# Antibody substitutions against indole-3-glycerol-phosphate synthase

The target is indole-3-glycerol-phosphate synthase from Campylobacter.

Target sequence: MKILGDELIKFEPLYLCKSEDEISSSRQNLFKFDRNFIKRALEVGASFSVFVTNANEAIIANAAGAKFIIADIDIAKDLAKIAESYLFDALIAVLIKDESELAQLAKFNIDAAILPNAIKE

Starting antibody Fv, with heavy (HC) and light (LC) chains each numbered sequentially: VH: QVQLVQSGAEVKKPGSSVKVSCKASGGDFSLSIISWVRQAPGQGLEYLGEVIPLFDEVNYNKKFKGRVTITADKSTSTAYMELSSLRSEDTAVYYCARRPLLLFFPDTSEEYWGQGTMVTVSS VL: DVVMTQSPLSLPVTLGQPASISCRSSQSLVDIAGFTQLNWFQQRPGQSPRRLIYKASRRDSGVPDRFSGSGSGTDFTLKISRVEAEDVGVYYCMQDLQIPHTFGQGTKLEIK

Here is the predicted structure of the unmutated complex.
């Protein structure tokens, strides 16, 4: 399991983009699933991660080359099974509030845990 | 533990505005959804809208469109609800409530409510 | 807007006996991921609302197991297996599938 935002573990910050203009090839871009944001990231050769609300968005995001696919735990459990079956390159991730949640999370084959400190604006 | 503390009671004249604050402590404010709900005396609950600070996203009940402004200040972990053009029927207790933006675990979907702010609109 | 209809609106109950509250939505509350976006709230006299149940059947943190939610689609039930004195108050169902979130009218639970 990858952990983003812990003091002990080196990580690349995820930079939240609220518009297409904020997408930058110099950093890991983070946005809600949006076909135009993804298209823009691909046009400029930018690395990106996405919040998704369903499996269709996750499948599209993985095929488009997303690094992290972030969902709530209920969706992420199902996505982890899909990602394993179809050998996703993208990592299925969830947000956690602190490290106390890691042990419970580990039993669901989730690829990454993201702490609030990992998300930059 | 998450705690929400709201600003004090207000008495307002019709046609004026009120701005209620909701200061969050504990948890991560940016990864929250802060909702506003009101309750007229002896009545049920009515949703006004919500803010998602991470996205700077606000959703409004269209019933109040043009009269309600909801904002968040991440630096102070405080959400605000402003209601303009006040009428006597806006007399109510106004609540803020916080829930996590995404579920972290099966048992972490906790929702916390402020103590409420009484707004009385009278001439 | 999604209309939420509760019954009964007044529920006198004997201590230690079960109670059941019904809620009906004007449309399905199942989201695109297959989860039901139905919540139950309790408001004790003079207090703020407290969420008891989310996603139709999941108890919120600290909610006693005598509270249970069930149902799917448009028909939902909150059950209290054995009513205690502290259960007095008003109970609301609420949908959060669509903006605006909408509440039922409330069910006032009283000890008879």
């Amino acid at each position: 399991m990858k952990i983003l935002g812990d003091e002990l573990i080196k990580f690349e910050p995820l930079y939240l983009c609220k518009s297409e203009d904020e997408i930058s090839s110099s950093r890991q871009n983070l946005f809600k699933f949006d076909r135009n944001f993804i298209k823009r990231a691909l046009e400029v050769g930018a690395s990106f991660s996405v919040f998704v609300t369903n499996a269709n968005e996750a499948i599209i995001a993985n095929a488009a080359g997303a690094k992290f696919i972030i969902a709530d735990i209920d969706i992420a459990k199902d996505l982890a099974k899909i990602a394993e079956s179809y050998l996703f390159d993208a990592l299925i991730a969830v947000l956690i509030k602190d490290e106390s949640e890691l042990a419970q999370l580990a039993k669901f084959n989730i690829d990454a845990a993201i702490l609030p400190n990992a998300i930059k604006e | 533990q998450v705690q929400l503390v709201q600003s004090g009671a207000e008495v307002k004249k019709p046609g004026s505005s009120v701005k209620v604050s909701c200061k969050a402590s504990g948890g991560d404010f940016s990864l929250s959804i802060i909702s506003w709900v009101r309750q007229a005396p002896g009545q049920g609950l009515e949703y006004l809208g919500e803010v998602i600070p991470l996205f700077d996203e606000v959703n409004y009940n269209k019933k109040f469109k043009g009269r309600v402004t909801i904002t968040a200040d991440k630096s102070t972990s405080t959400a605000y609800m402003e209601l303009s053009s006040l009428r006597s029927e806006d007399t109510a207790v106004y609540y803020c409530a916080r829930r996590p933006l995404l579920l972290f675990f099966p048992d972490t979907s906790e929702e916390y409510w402020g103590q409420g702010t009484m707004v009385t609109v009278s001439s | 807007d999604v209309v939420m209809t509760q019954s009964p609106l007044s529920l006198p109950v004997t201590l230690g006996q079960p109670a059941s509250i019904s809620c009906r939505s004007s449309q399905s509350l199942v989201d695109i991921a297959g989860f039901t976006q139905l919540n139950w709230f309790q408001q004790r006299p003079g207090q703020s609302p407290r969420r008891l149940i989310y996603k139709a059947s999941r108890r919120d943190s600290g909610v006693p197991d005598r509270f249970s939610g069930s149902g799917s689609g448009t028909d939902f039930t909150l059950k209290i297996s054995r009513v205690e004195a502290e259960d007095v108050g008003v109970y609301y169902c609420m949908q959060d599938l669509q903006i605006p979130h909408t509440f039922g009218q409330g069910t006032k639970l009283e000890i008879k």

All structures and binding changes described here are computational predictions, not experimental observations.

## HC L54V and HC L103F

The candidate pairing HC L54V with HC L103F comes out behind the starting design in the prediction. In CDR-H2, the shorter valine still reaches target L16 but loses F51. In CDR-H3, phenylalanine rests against target L95, while the main-chain hydrogen bond from HC 103 to target I73 disappears. Either loss could be responsible, and the starting design remains the running best.

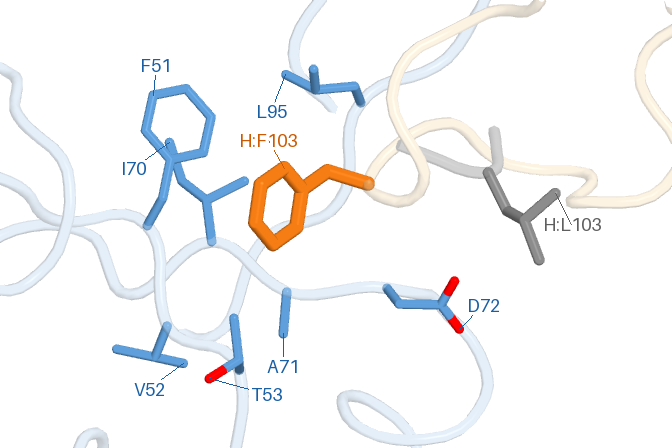
HC L103F near target F51, D72 and L95, with the old binder overlaid on the new pose (old side chain gray, new orange, target blue). Dashes in these pictures mark polar contacts in a single prediction; only those that persist from model to model count as bonds in the text.

## HC L54E and HC L103K

With HC L54E and HC L103K, predicted affinity decreases sharply. The model cannot place this candidate reliably, so its contacts are unknown. Putting a carboxylate where leucine covered target L16 and F51 is plausibly costly, but the lysine may also contribute. Neither is kept.

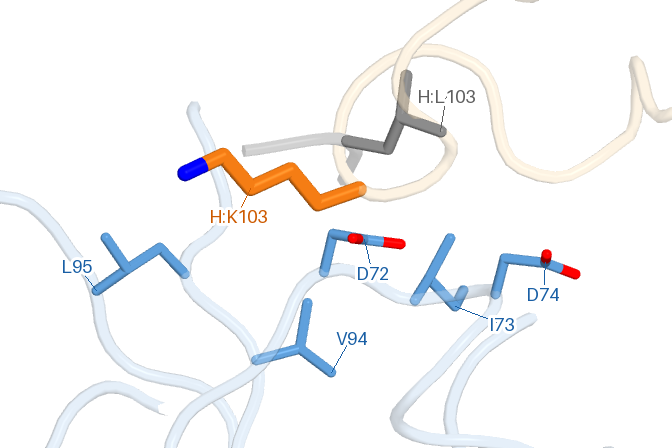
HC L103K beside target D72, I73, D74, V94 and L95.

## HC E57K

HC E57K ranks far lower than the running best. The original CDR-H2 glutamate forms a salt bridge with target K32. No dependable pose emerges for the candidate, but reversing the charge presumably turns that attraction into repulsion. Glutamate stays.

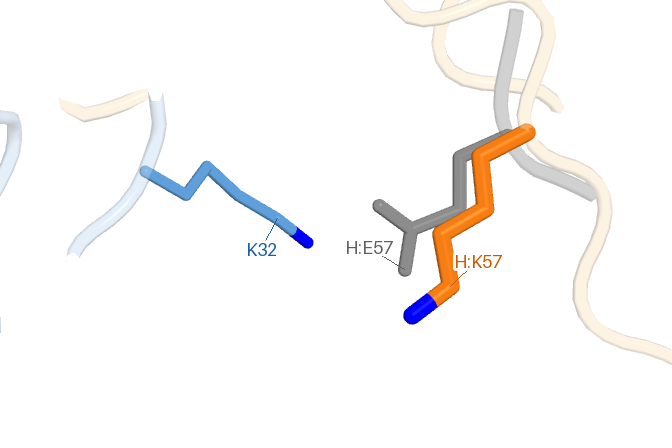
HC E57K and target K32, with the candidate superimposed on the earlier design's pose.

## HC F104R

The substitution HC F104R is predicted to stabilize the complex. Phenylalanine at this CDR-H3 position lies against target L95, I96 and K97. Arginine preserves the packing on L95 and I96 and adds a salt bridge to target E101, on a helix. That pairing appears to outweigh the nearby positive charge of target K97, and the candidate becomes the running best.

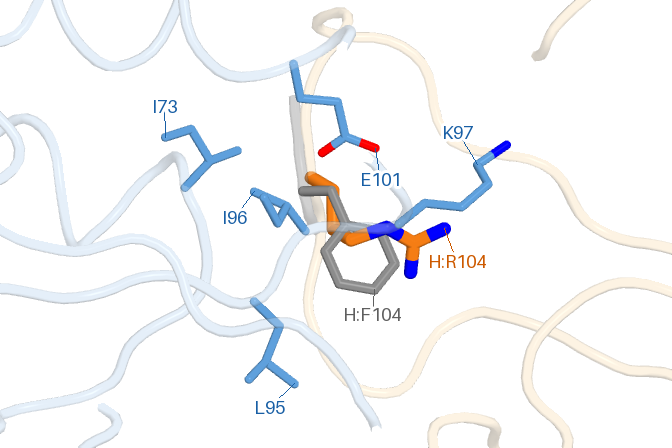
HC F104R among target I73, L95, I96, K97 and E101.

## HC R104S and LC A33N

Combining HC R104S with LC A33N improves predicted binding. Serine trades arginine's packing and salt bridge for a hydrogen bond to target E101, removing the like charge near target K97. In CDR-L1, alanine only grazes target T53 and I75, whereas asparagine hydrogen-bonds to the T53 backbone and fits against target N54 and I75. The gain could come from either site, and both substitutions are carried forward.

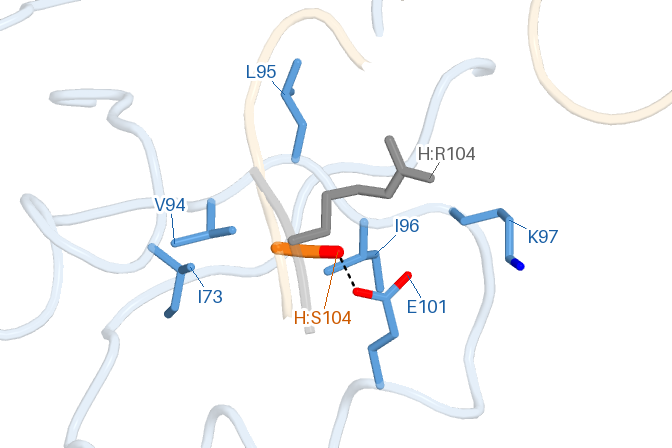
HC R104S with target L95, I96, K97 and E101.

## HC S104T

HC S104T leaves predicted binding essentially unchanged. Threonine loses serine's hydrogen bond to target E101 and only brushes that residue and target I73, V94, L95 and I96. Next door, HC L103 exchanges a backbone hydrogen bond with target D72 for packing. The E101 bond thus seems dispensable or readily offset. The running best keeps serine.

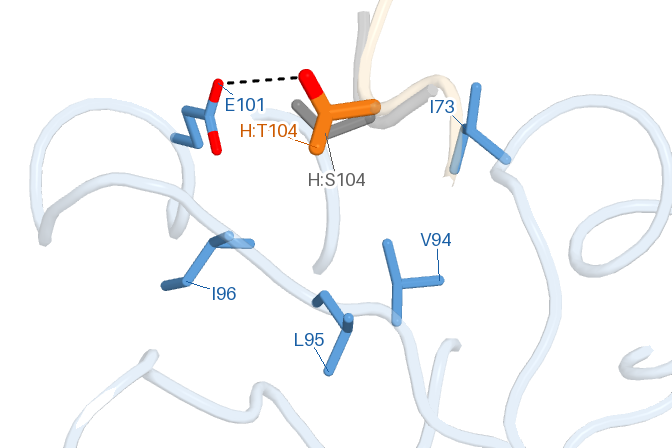
HC S104T surrounded by target I73, V94, L95, I96 and E101.

## HC L54H and HC D107N

Together, HC L54H and HC D107N come out far behind in the prediction. Histidine, like valine earlier, touches target L16 but not F51. Packing also disappears between HC L31 and target L95 and P116, and between HC D56 and target K18.

HC 107, in CDR-H3, has no persistent target contact as either residue. The contacts therefore point toward the histidine, although an indirect effect of asparagine on the loop cannot be excluded. Both are dropped.

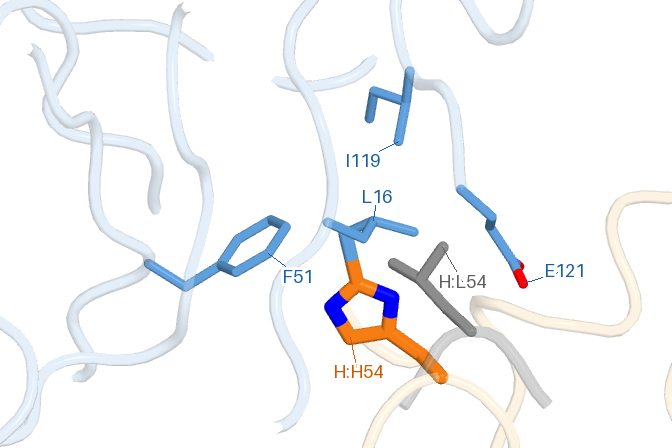
HC L54H near target L16, F51, I119 and E121.

## HC F55E and HC D56E

The CDR-H2 pair HC F55E and HC D56E is predicted to destabilize the complex severely. Phenylalanine covers target L16, K32 and F51; glutamate retains only K32, now with a salt bridge. HC E56 keeps the salt bridge to target K18 but loses the packing there, and CDR-H3 loses its hydrogen bonds to target I73 and E101. An extra ion pair seems a poor exchange for hydrophobic coverage, and the running best stands.

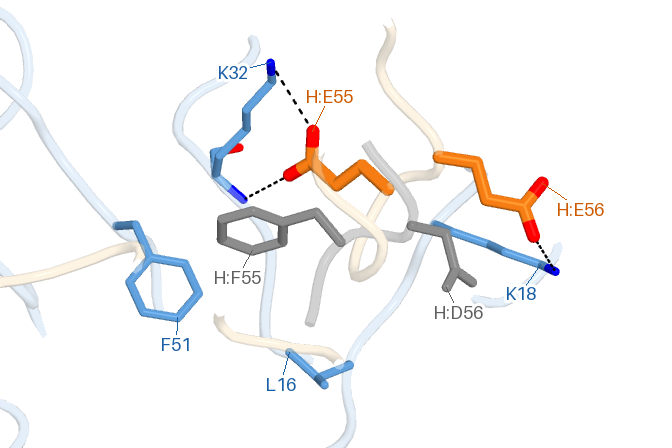
HC F55E and HC D56E facing target L16, K18, K32 and F51.

## HC S104Y and LC R58Y

The candidate carrying HC S104Y and LC R58Y ranks much lower. Tyrosine at HC 104 replaces the hydrogen bond to target E101 with packing against target I73, V94, I96 and E101, while HC F105 loses its E101 contact. In CDR-L2, the other tyrosine gives up arginine's salt bridge to target D74 and finds no lasting partner. Added bulk, lost charge pairing or both may be at work, and neither substitution is retained.

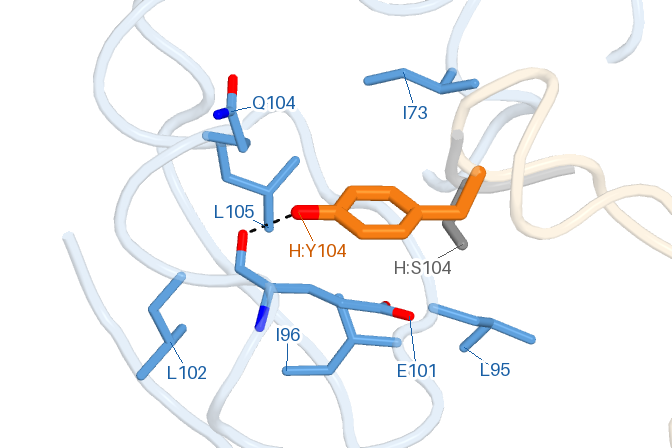
HC S104Y amid target I73, L95, I96, E101 and L105.

## LC K55R

With LC K55R, predicted binding is reduced. The CDR-L2 lysine forms a salt bridge with target D74, and arginine bridges to both target D72 and D74. These contacts do not explain the decline, but they show that an additional salt bridge need not help. Lysine stays.

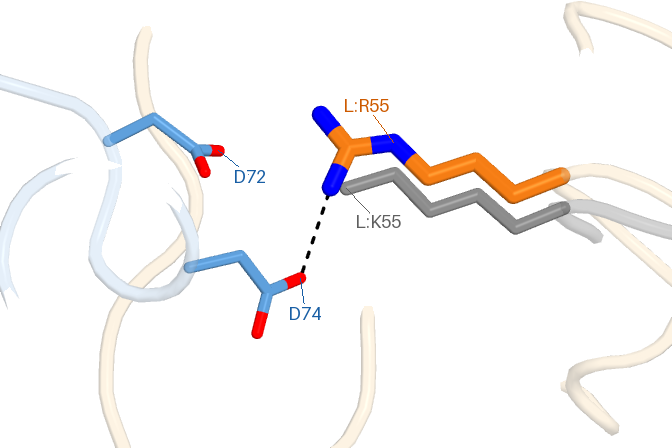
LC K55R opposite target D72 and D74.

## HC L103N and HC F105S

When HC L103N and HC F105S are made together, predicted affinity increases. Asparagine preserves leucine's backbone hydrogen bonds with target D72 and I73. Serine surrenders phenylalanine's broad packing on target I73, E101, Q104, L105 and F108, and instead hydrogen-bonds to Q104.

Meanwhile, HC P106 settles against target I73 and F108, and HC S104 against target I96. Removing the ring may let the loop seat differently, though neither substitution is tested alone. Both enter the running best.

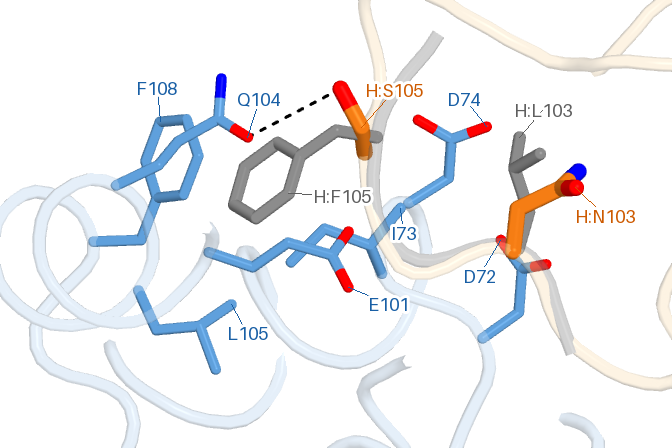
HC L103N and HC F105S with target D72, I73, Q104, L105 and F108.

## HC P106L

HC P106L ranks about level with the running best. Leucine maintains proline's contacts with target I73 and F108, extends to target D74 and K77, and makes a backbone hydrogen bond to target Q104. However, HC S105 loses its own bond to Q104, so the gains and loss may cancel. Proline is retained.

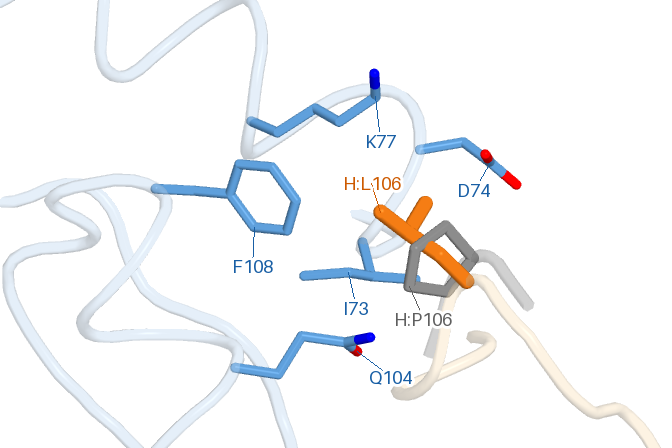
HC P106L alongside target I73, D74, K77, Q104 and F108.

## HC S30R

The substitution HC S30R comes out ahead in the prediction. The CDR-H1 serine scarcely reaches target E121. Arginine forms a salt bridge with it and hydrogen-bonds to the backbone of target P116 and I119. Its length and guanidinium group probably suit a site that offers a carboxylate beside main-chain acceptors. This candidate becomes the running best.

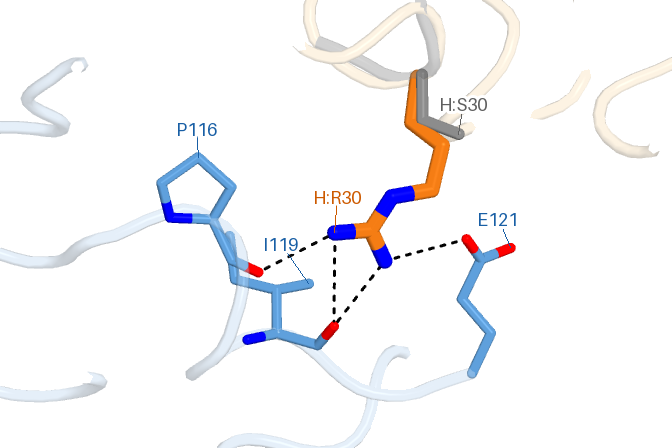
HC S30R near target P116, I119 and E121.

## HC L102M and LC N33D

With HC L102M and LC N33D, predicted affinity holds roughly steady. Methionine in CDR-H3 keeps leucine's packing on target F51, A71 and D72, exchanging L95 for I70. Aspartate stays against target N54, loses I75, and hydrogen-bonds to the backbone of target A55 instead of T53. Packing elsewhere is both gained and lost, consistent with an even trade, and neither substitution is adopted.

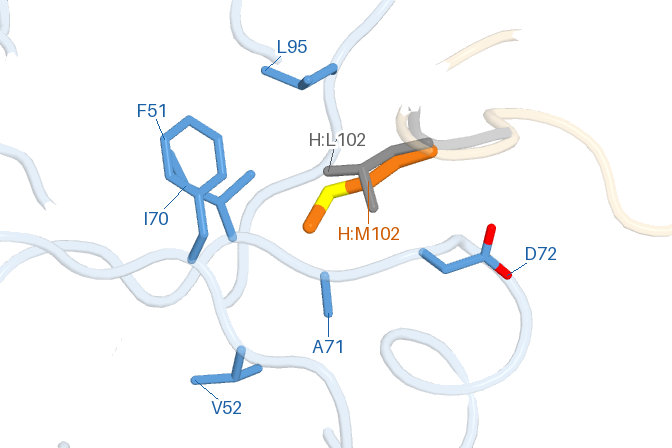
HC L102M among target F51, I70, A71, D72 and L95.

## LC I32Y

After LC I32Y, predicted binding is about the same. Isoleucine in CDR-L1 makes only glancing contact with target N54, while tyrosine lies more fully against it. Covering this polar loop residue apparently adds little, and isoleucine remains.

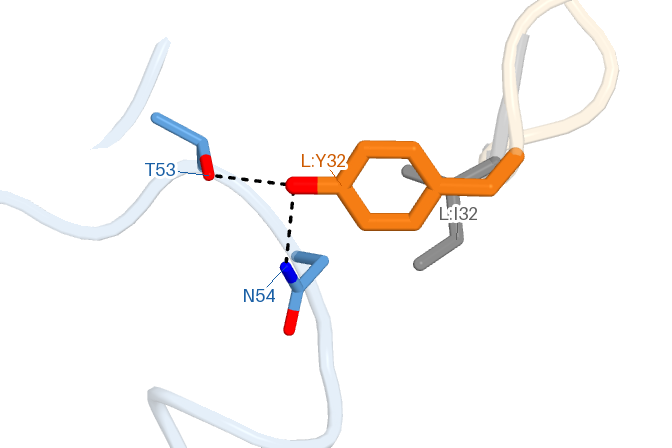
LC I32Y beside target T53 and N54.

## The resulting design

The overall best carries HC S30R, HC L103N, HC F104S, HC F105S and LC A33N. It ranks far higher than the starting design, and its interface is predicted with confidence.

Final sequence: VH: QVQLVQSGAEVKKPGSSVKVSCKASGGDFRLSIISWVRQAPGQGLEYLGEVIPLFDEVNYNKKFKGRVTITADKSTSTAYMELSSLRSEDTAVYYCARRPLLNSSPDTSEEYWGQGTMVTVSS VL: DVVMTQSPLSLPVTLGQPASISCRSSQSLVDINGFTQLNWFQQRPGQSPRRLIYKASRRDSGVPDRFSGSGSGTDFTLKISRVEAEDVGVYYCMQDLQIPHTFGQGTKLEIK

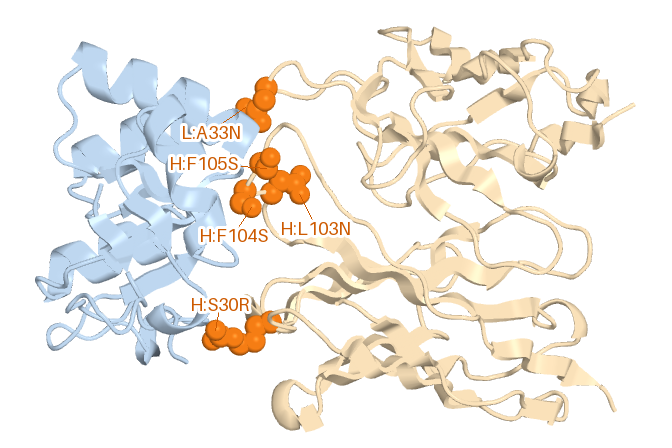
The whole final complex, with the target pale blue, the binder pale orange and side chains that differ from the start as orange spheres.

## What the target wants from a binder

The predictions favor hydrophobic coverage of target L16, F51 and L95. Leucine at HC 54 and phenylalanine at HC 55 cover L16 and F51, while HC L31 and HC L102 meet L95. Methionine at HC 102 is tolerated, at least alongside LC N33D.

Around this patch, they favor complementary charges: HC E57 for target K32, HC D56 for target K18, HC R30 for target E121, and LC K55 and LC R58 for target D74. Compact polar residues do well at HC 103 to 105, where the main chain bonds to target D72 and I73 and serines reach target E101 and Q104. Beside them, proline or leucine at HC 106 covers target I73 and F108. The target's backbone also offers partners for HC R30 and LC N33.

The clearest thing to avoid is charge reversal at HC 57, and even arginine for lysine at LC 55 is disfavored. Candidates that shorten HC 54 or make it polar, put a charge at HC 55, introduce an aromatic ring at HC 103 or 104, or remove the charge at LC 58 also rank lower, although that evidence comes from paired substitutions.